Designing a minibinder against a bacterial nucleotidyltransferase domain

The target was a bacterial polymerase beta nucleotidyltransferase domain-containing protein.

Target sequence: MVKAEIESVVKRYISVLKETGFTIDHAYIYGSCARGDNSSDSDIDIMLVSDMFDTDDDGILSSPWLYTVKVDHRIEPVAVGSRRFKSDTGSPLIEIVKKEGVKIM

Starting binder: QLSKKEKKEILKRMARIVAFALSILNSMKQFAKEFGFSEEFTKAIKEALKPGKELLEIIEKLLKQ

Predicted complex (target, then binder):
């Protein structure tokens, strides 16, 4: 279960991304914050799913990092294209997120 | 001499480079966890992320000036 403070931070981060022009289709919290066993120093692991990340452009895939420090330095995003998120490609991280992640949009 | 506009563009370019490096390090961290790499390996990646985040924070502050 995600702590309220963590949920609030992540929702604010997604709002900042959307205001900047990102099209975020889904977002998931995973890792210790999703389990609720995080400490105050724990990273906030987030998977961002969007058609805009169906690309090999490293600049686009890494661009969510530009906005982390404007919200909370603990945020560590992973950008995943919608096609890849839906596909059965054998990506263990995506499978873990689907099983244990907390969907926040 | 560089104008204020030119200095900001250089800072933005630096931020994109740092963001890319952070993205790679984070991907390495997630792969290391998934494939059961040693805690020592994962810890080293976590420690490498810290200065990148700090640098990105400093660049953001400079852009606000």
């Amino acid at each position: 279960m995600v702590k309220a403070e963590i949920e609030s931070v992540v929702k604010r981060y997604i709002s900042v991304l959307k205001e900047t022009g990102f099209t975020i289709d889904h977002a998931y919290i995973y890792g210790s914050c999703a389990r609720g066993d995080n400490s105050s120093d724990s990273d906030i692991d987030i998977m961002l799913v969007s058609d805009m990340f169906d690309t090999d452009d490293d600049g686009i895939l890494s661009s969510p990092w530009l906005y982390t420090v404007k919200v909370d330095h603990r945020i560590e995003p992973v950008a995943v294209g919608s096609r890849r998120f839906k596909s059965d490609t054998g990506s263990p991280l995506i499978e873990i997120v689907k099983k244990e992640g907390v969907k926040i949009m | 001499q560089l104008s204020k506009k030119e200095k900001k563009e250089i800072l933005k370019r630096m931020a994109r480079i740092v963001a890319f490096a952070l993205s790679i390090l984070n991907s390495m961290k997630q792969f290391a966890k998934e494939f059961g790499f040693s805690e020592e390996f994962t810890k080293a990646i976590k420690e490498a992320l810290k200065p990148g985040k700090e640098l990105l924070e400093i660049i953001e502050k400079l852009l606000k000036q």

All structures and binding outcomes here were predicted by computer rather than measured.

1. The starting binder, the first working design, received asparagine in place of Arg16, which grazed target Leu66, and glutamate in place of Gln30, which hydrogen-bonded to target Tyr30 and lay against Leu93. Predicted binding was worse, and the pair was dropped. Glu30 lost target Tyr30, and binder Lys29 lost a salt bridge, perhaps because the acidic target surface nearby disfavored another negative charge.

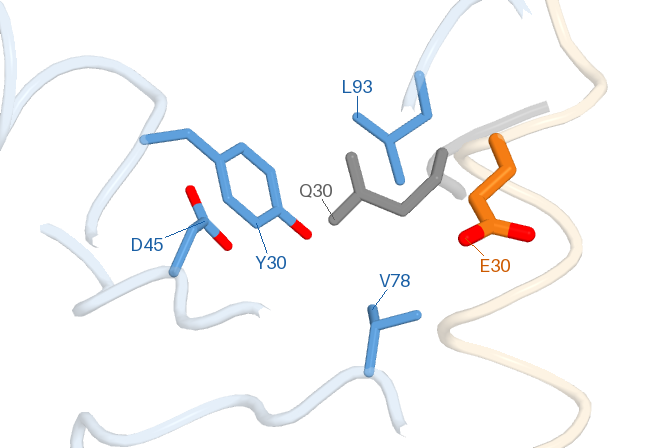
Glutamate (orange) in place of binder Gln30 (gray), with target Tyr30, Asp45, Val78 and Leu93 (blue). Throughout, dashed lines are the polar contacts of just the one model drawn; the text goes by what most predictions agree on, which may be fewer bonds.

2. This trial put glutamate in place of Arg16, methionine in place of Leu49, lysine in place of Glu54 and aspartate in place of Glu60. Only Glu60 had made firm contact, with target Lys70. The variant was predicted to outperform the working design and succeeded it. Asp60 formed a salt bridge with target Lys70, Met49 met target Trp65, and binder Lys46 paired with target Asp43. Better charge pairing may have helped, though no replacement was tested alone.

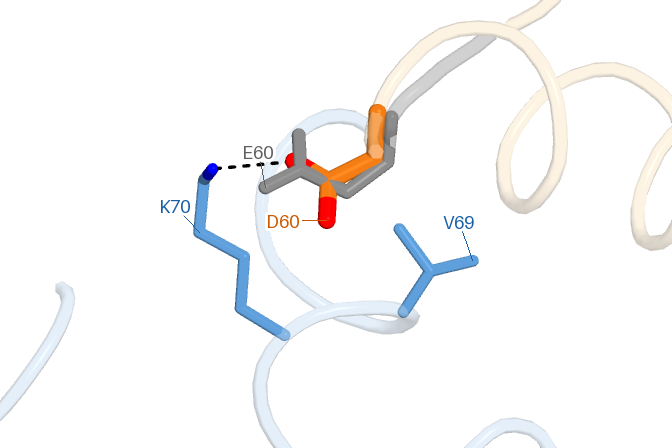
Aspartate in place of binder Glu60, with target Val69 and Lys70.

3. The binder received valine in place of Phe20, isoleucine in place of Leu22, methionine in place of Lys29 and glutamine in place of Glu57. On the target, Phe20 had touched Asp58 and Ser62, Leu22 had touched Trp65, Lys29 had bridged Asp43 and Glu76, and Glu57 had grazed Val69. The set amounted to a predicted loss for binding. Val20 and Ile22 kept their partners, so suspicion fell on uncharged Met29, which forfeited both salt bridges.

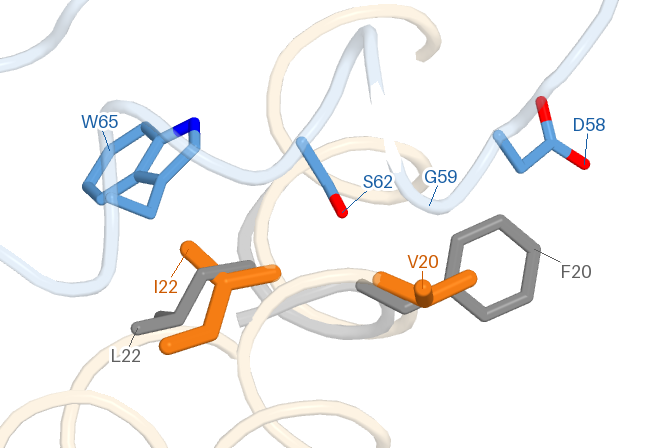
Valine and isoleucine in place of binder Phe20 and Leu22, with target Asp58, Ser62 and Trp65.

4. Next came tyrosine in place of Phe20, aspartate in place of Glu34, arginine in place of Lys53 and proline in place of Asp60. Glu34 had touched target Pro92 and Leu93, and Lys53 had bridged target Asp43 and Glu76. The replacements left a far weaker predicted binder. Asp34 kept only faint contacts, Arg53 lacked the lysine's hydrogen bond to the target's His73 backbone, and Pro60 lost target Val69 and Lys70. Proline may also have distorted the second helix.

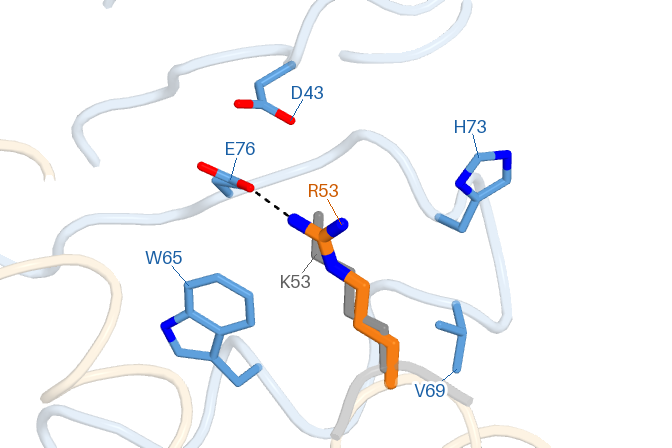
Arginine in place of binder Lys53, with target Asp43, His73 and Glu76.

5. Isoleucine in place of Glu34, which hydrogen-bonded to the backbone of target Leu93, accompanied lysine in place of Glu57, which grazed target Val69. Predicted affinity increased, and this became the working design. Ile34 gave up the hydrogen bond but nestled against target Pro92, Leu93 and Ile96, while Lys57 settled on target Val69. A nonpolar side chain plausibly suited the three-residue hydrophobic patch, although either replacement could have contributed.

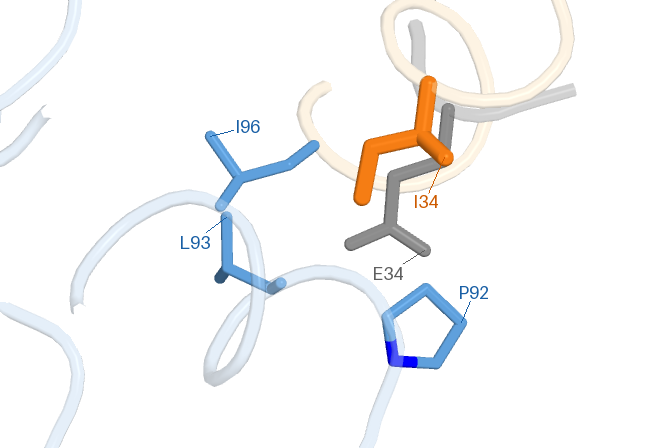
Isoleucine in place of binder Glu34, with target Pro92, Leu93 and Ile96.

6. Glutamine went in place of Leu22, which lay against target Trp65, and lysine in place of Ile34, on the hydrophobic patch. Against the working design, computed binding was worse. Gln22 still reached target Trp65, but Lys34 lost target Leu93. Both put polar groups against nonpolar surfaces, a likely cost.

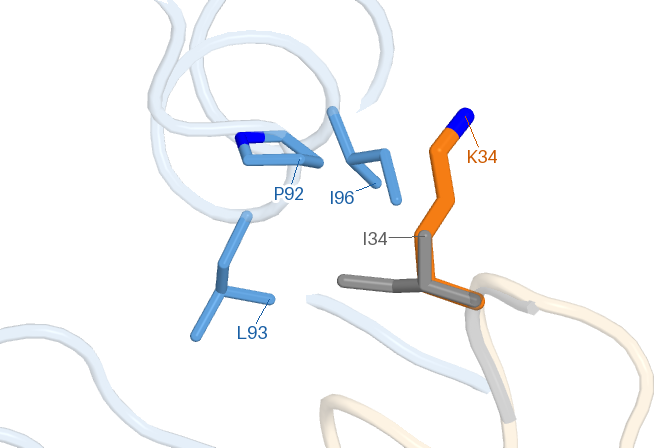
Lysine in place of binder Ile34, with target Pro92, Leu93 and Ile96.

7. This trial put methionine in place of Ala19 and glycine in place of Lys57, which had touched target Leu66 and Val69 respectively. The variant was predicted to underperform the working design. Met19 spread across target Ser62, Ser63, Trp65 and Leu66, but binder Phe20 lost target Ser62, and Gly57 scarcely reached Val69. Crowding by methionine, or helix loosening by glycine, could have been responsible.

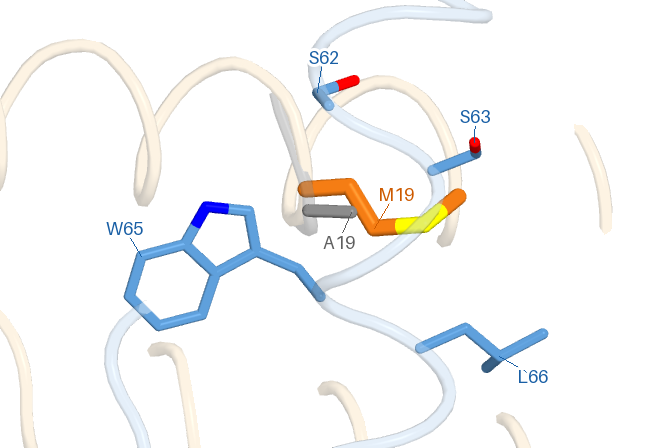
Methionine in place of binder Ala19, with target Ser62, Ser63, Trp65 and Leu66.

8. Histidine in place of Gln30, by now hydrogen-bonded to target Asp45, came with arginine in place of Met49, which rested on target Trp65. Together they were a loss for modelled binding. His30 bonded to target Tyr30 instead, and Arg49 exchanged Trp65 for salt bridges with target Asp43 and Glu76. Binder lysines already served those acids, so the extra bridges perhaps added little.

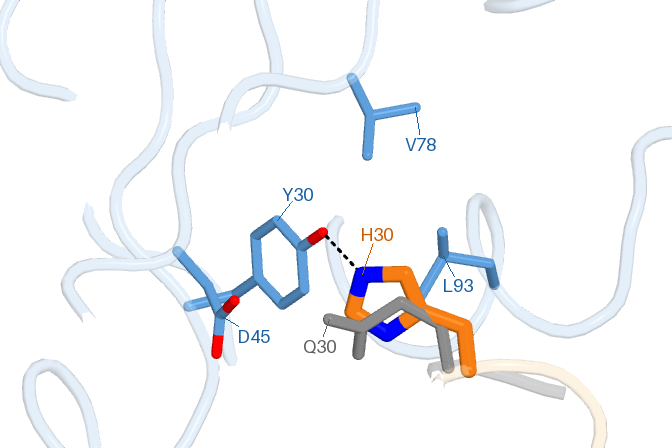
Histidine in place of binder Gln30, with target Tyr30, Asp45 and Leu93.

9. The binder received methionine in place of Phe20, which touched target Asp58 and Ser62, and arginine in place of Lys57, on target Val69. This left an about equally good predicted binder, and the working design stayed. Both new residues kept the old partners, suggesting that an aromatic ring was not essential at position 20.

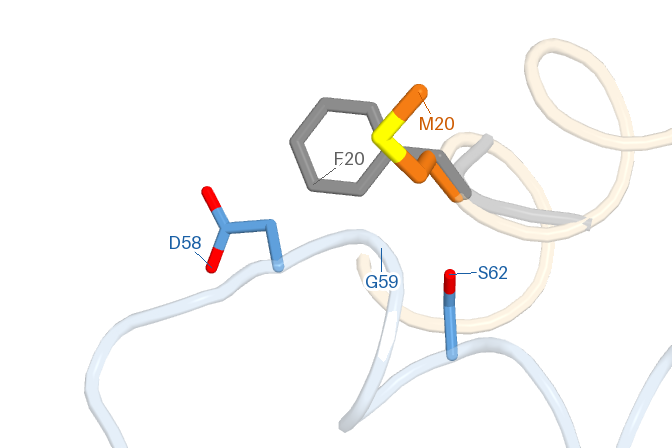
Methionine in place of binder Phe20, with target Asp58, Gly59 and Ser62.

10. Lysine went in place of Glu16, at the fringe of target Leu66, and isoleucine in place of Met49, on target Trp65. Predicted affinity was maintained, and neither was adopted. Lys16 remained peripheral, while Ile49 left Trp65 and only brushed target Glu76. Apparently neither the charge at 16 nor the methionine contact was decisive.

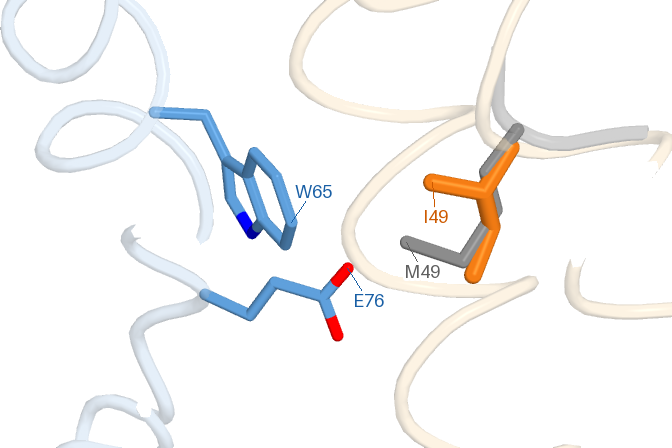
Isoleucine in place of binder Met49, with target Trp65 and Glu76.

11. Arginine in place of Ile34, on the hydrophobic patch, was paired with tyrosine in place of Lys53, which engaged target Asp43, Glu76 and His73. Computed binding was far worse than the working design's. Arg34 retained only target Ile96. Tyr53 touched target Trp65 and hydrogen-bonded to Glu76, but made no salt bridges. Weakening a nonpolar and a charged anchor together probably explained the large drop.

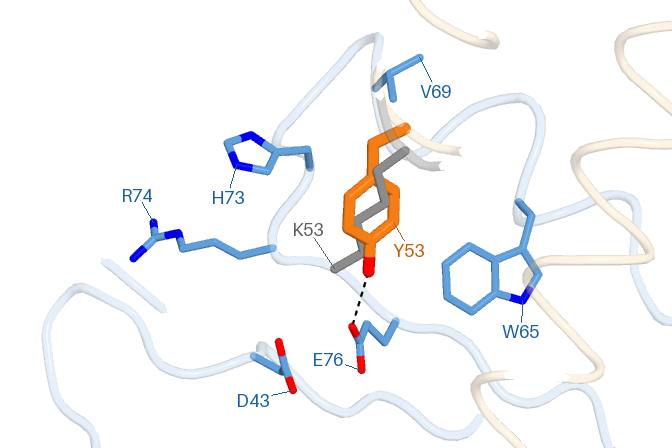
Tyrosine in place of binder Lys53, with target Asp43, Trp65, His73 and Glu76.

12. This trial put phenylalanine in place of Leu22 and tryptophan in place of Ser23, neighbors of target Trp65 and Ser62 respectively. In predicted binding, the variant fell short of the working design. Phe22 kept its partner and Trp23 reached target Asp58, Leu61 and Ser62, but binder Phe20, Lys53 and Asp60 each lost some packing. The bulky rings may have shifted how both helices sat.

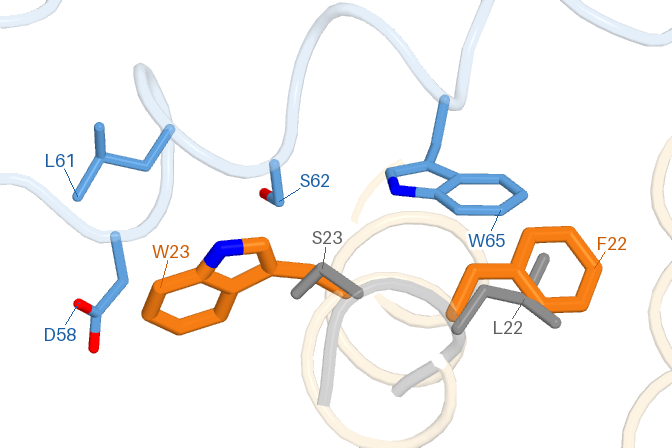
Tryptophan and phenylalanine in place of binder Ser23 and Leu22, with target Asp58, Leu61, Ser62 and Trp65.

13. The binder received tyrosine in place of Ala15, methionine in place of Gln30, arginine in place of Lys46 and valine in place of Leu56. Their respective target partners had included Leu66 (faintly), Asp45, the Asp41 backbone and Val69. The set was a large predicted loss. Tyr15 and Arg46 found new polar contacts, but the hydrogen bonds to target Asp45 and Asp41 disappeared, and binder Lys64 approached target Lys70. Like-charge repulsion may have compounded the loss of the Asp45 bond.

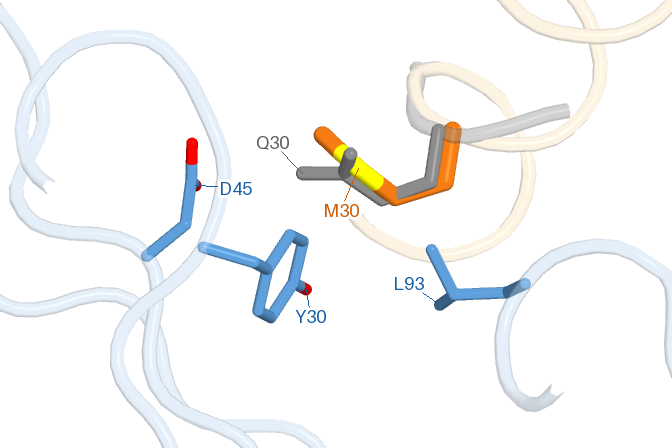
Methionine in place of binder Gln30, with target Tyr30, Asp45 and Leu93.

14. Next came leucine in place of Phe20, glycine in place of Lys29, isoleucine in place of Leu56 and asparagine in place of Asp60. Lys29 had paired with target Asp43 and Glu76, and Asp60 with target Lys70. The replacements left a weaker predicted binder. Leu20 and Ile56 preserved their packing, so the salt bridges missing at Gly29 and Asn60 were the likelier cause.

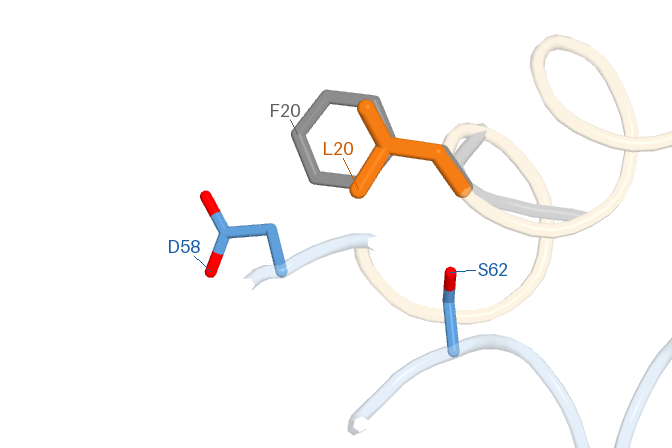
Leucine in place of binder Phe20, with target Asp58 and Ser62.

15. Proline went in place of Ala19, on target Leu66, and glycine in place of Ser23, on target Ser62. Relative to the working design, expected affinity decreased sharply. Pro19 touched target Ser62 instead of Leu66, and Gly23 merely skimmed target Trp65. Both residues favor helices poorly and, one turn apart, probably destabilized the first helix.

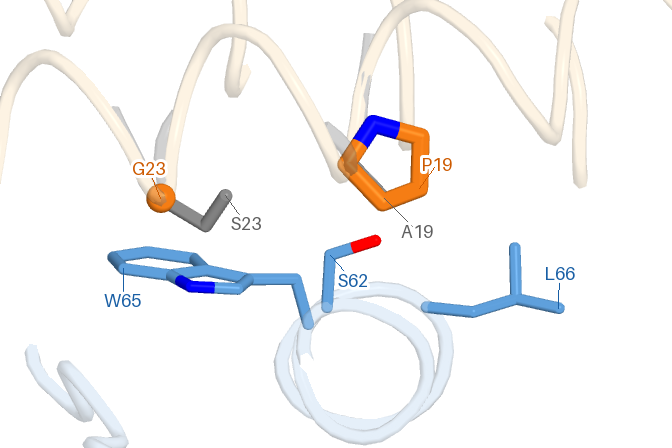
Proline and glycine in place of binder Ala19 and Ser23, with target Ser62, Trp65 and Leu66.

16. This trial put methionine in place of each of Ala15, Ile34 and Leu56, and leucine in place of Phe20. These had respectively bordered the target's Leu66, hydrophobic patch, Val69 and Asp58. Modelled binding came out worse than the working design's. Met34 and Leu20 kept their partners, and Met15 and Met56 both pressed on target Leu66. Binder Lys46 lost its hydrogen bond, as it had harmlessly in trial 10, so the contacts did not explain the result.

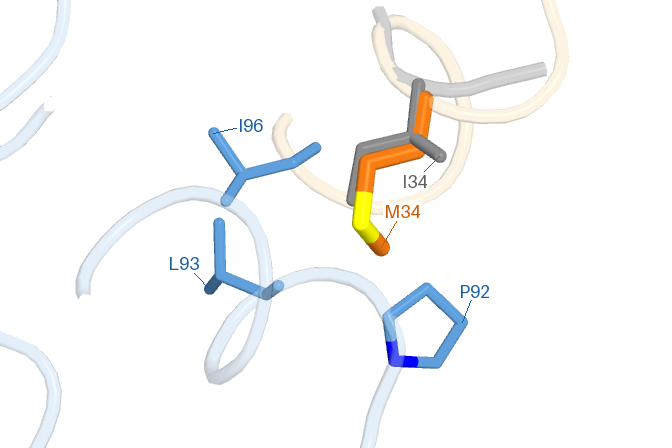
Methionine in place of binder Ile34, with target Pro92, Leu93 and Ile96.

17. Methionine in place of Leu22, on target Trp65, accompanied histidine in place of Lys33, which grazed target Asp45. The variant was predicted to perform like the working design, which was retained. Met22 still covered the tryptophan, and His33 made no lasting contact. Another flexible nonpolar side chain seemed sufficient at 22.

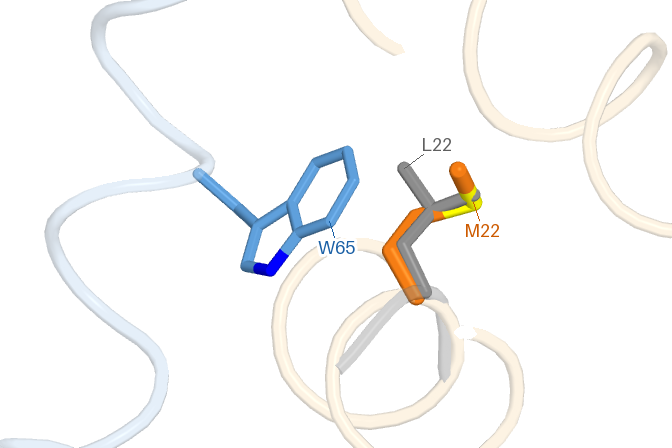
Methionine in place of binder Leu22, with target Trp65.

18. The binder received tryptophan in place of Ala19, on target Leu66, and arginine in place of Lys29, which bridged target Asp43 and Glu76. The pair was a heavy loss for predicted binding. Yet Trp19 added target Ser62 and Ser63, and Arg29 added a bridge to target Asp45. Contacts alone did not account for this; tryptophan may have been too large for the space alanine occupied.

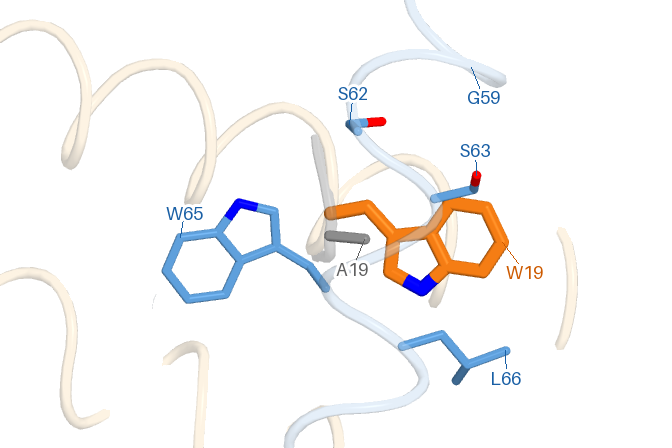
Tryptophan in place of binder Ala19, with target Ser62, Ser63, Trp65 and Leu66.

19. This trial put arginine in place of Lys7, isoleucine in place of Phe20, and glutamine in place of both Thr42 and Lys43. Only Phe20 had steadily touched the target, at Asp58 and Ser62. Computed affinity held about level, and the working design stayed. Ile20 kept both partners and added target Gly59, while the others remained off the interface, which probably explained their tolerance.

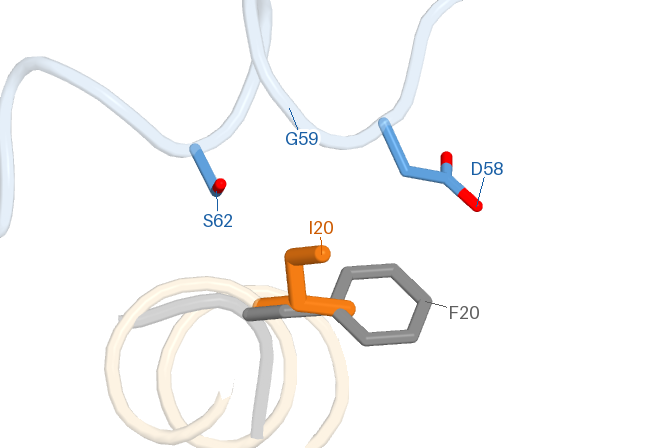
Isoleucine in place of binder Phe20, with target Asp58, Gly59 and Ser62.

The best design came from trial 5 and was predicted to bind better than the start, with a confidently modelled interface. It carried Glu16, Met49, Lys54 and Asp60 from trial 2, together with Ile34 and Lys57.

Final binder: QLSKKEKKEILKRMAEIVAFALSILNSMKQFAKIFGFSEEFTKAIKEAMKPGKKLLKIIDKLLKQ

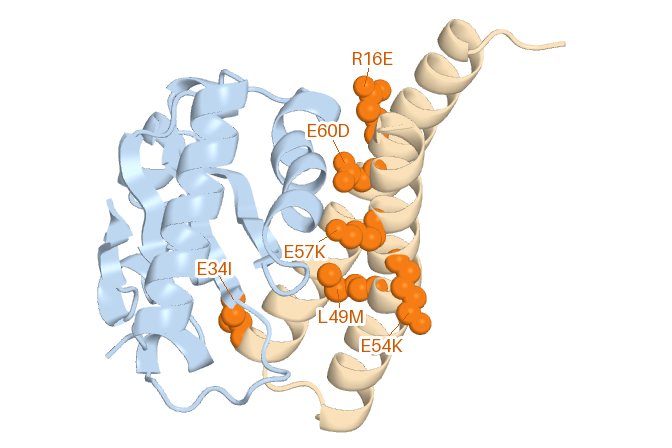
The final complex, with the target pale blue, the binder pale orange and side chains that differ from the start as orange spheres.

Because replacements always came in groups, the preferences of single positions remained inferences. The predictions favored matched charges: binder lysines at 29 and 53 facing target Asp43 and Glu76, and aspartate at 60 facing target Lys70. They also favored glutamine at 30, bonding to target Asp45, and isoleucine at 34 on target Pro92, Leu93 and Ile96. Along the target helix bearing Ser62, Trp65 and Leu66, they favored small binder residues, Ala19 and Ser23, beside nonpolar ones: phenylalanine, methionine or isoleucine at 20, and leucine or methionine at 22.

The predictions disfavored designs with bulk at 19 or 23, charge at 34, a replacement for Lys29, Gln30 or Lys53, or proline or glycine at helical interface positions. Additional contacts alone were no guarantee of stronger predicted binding.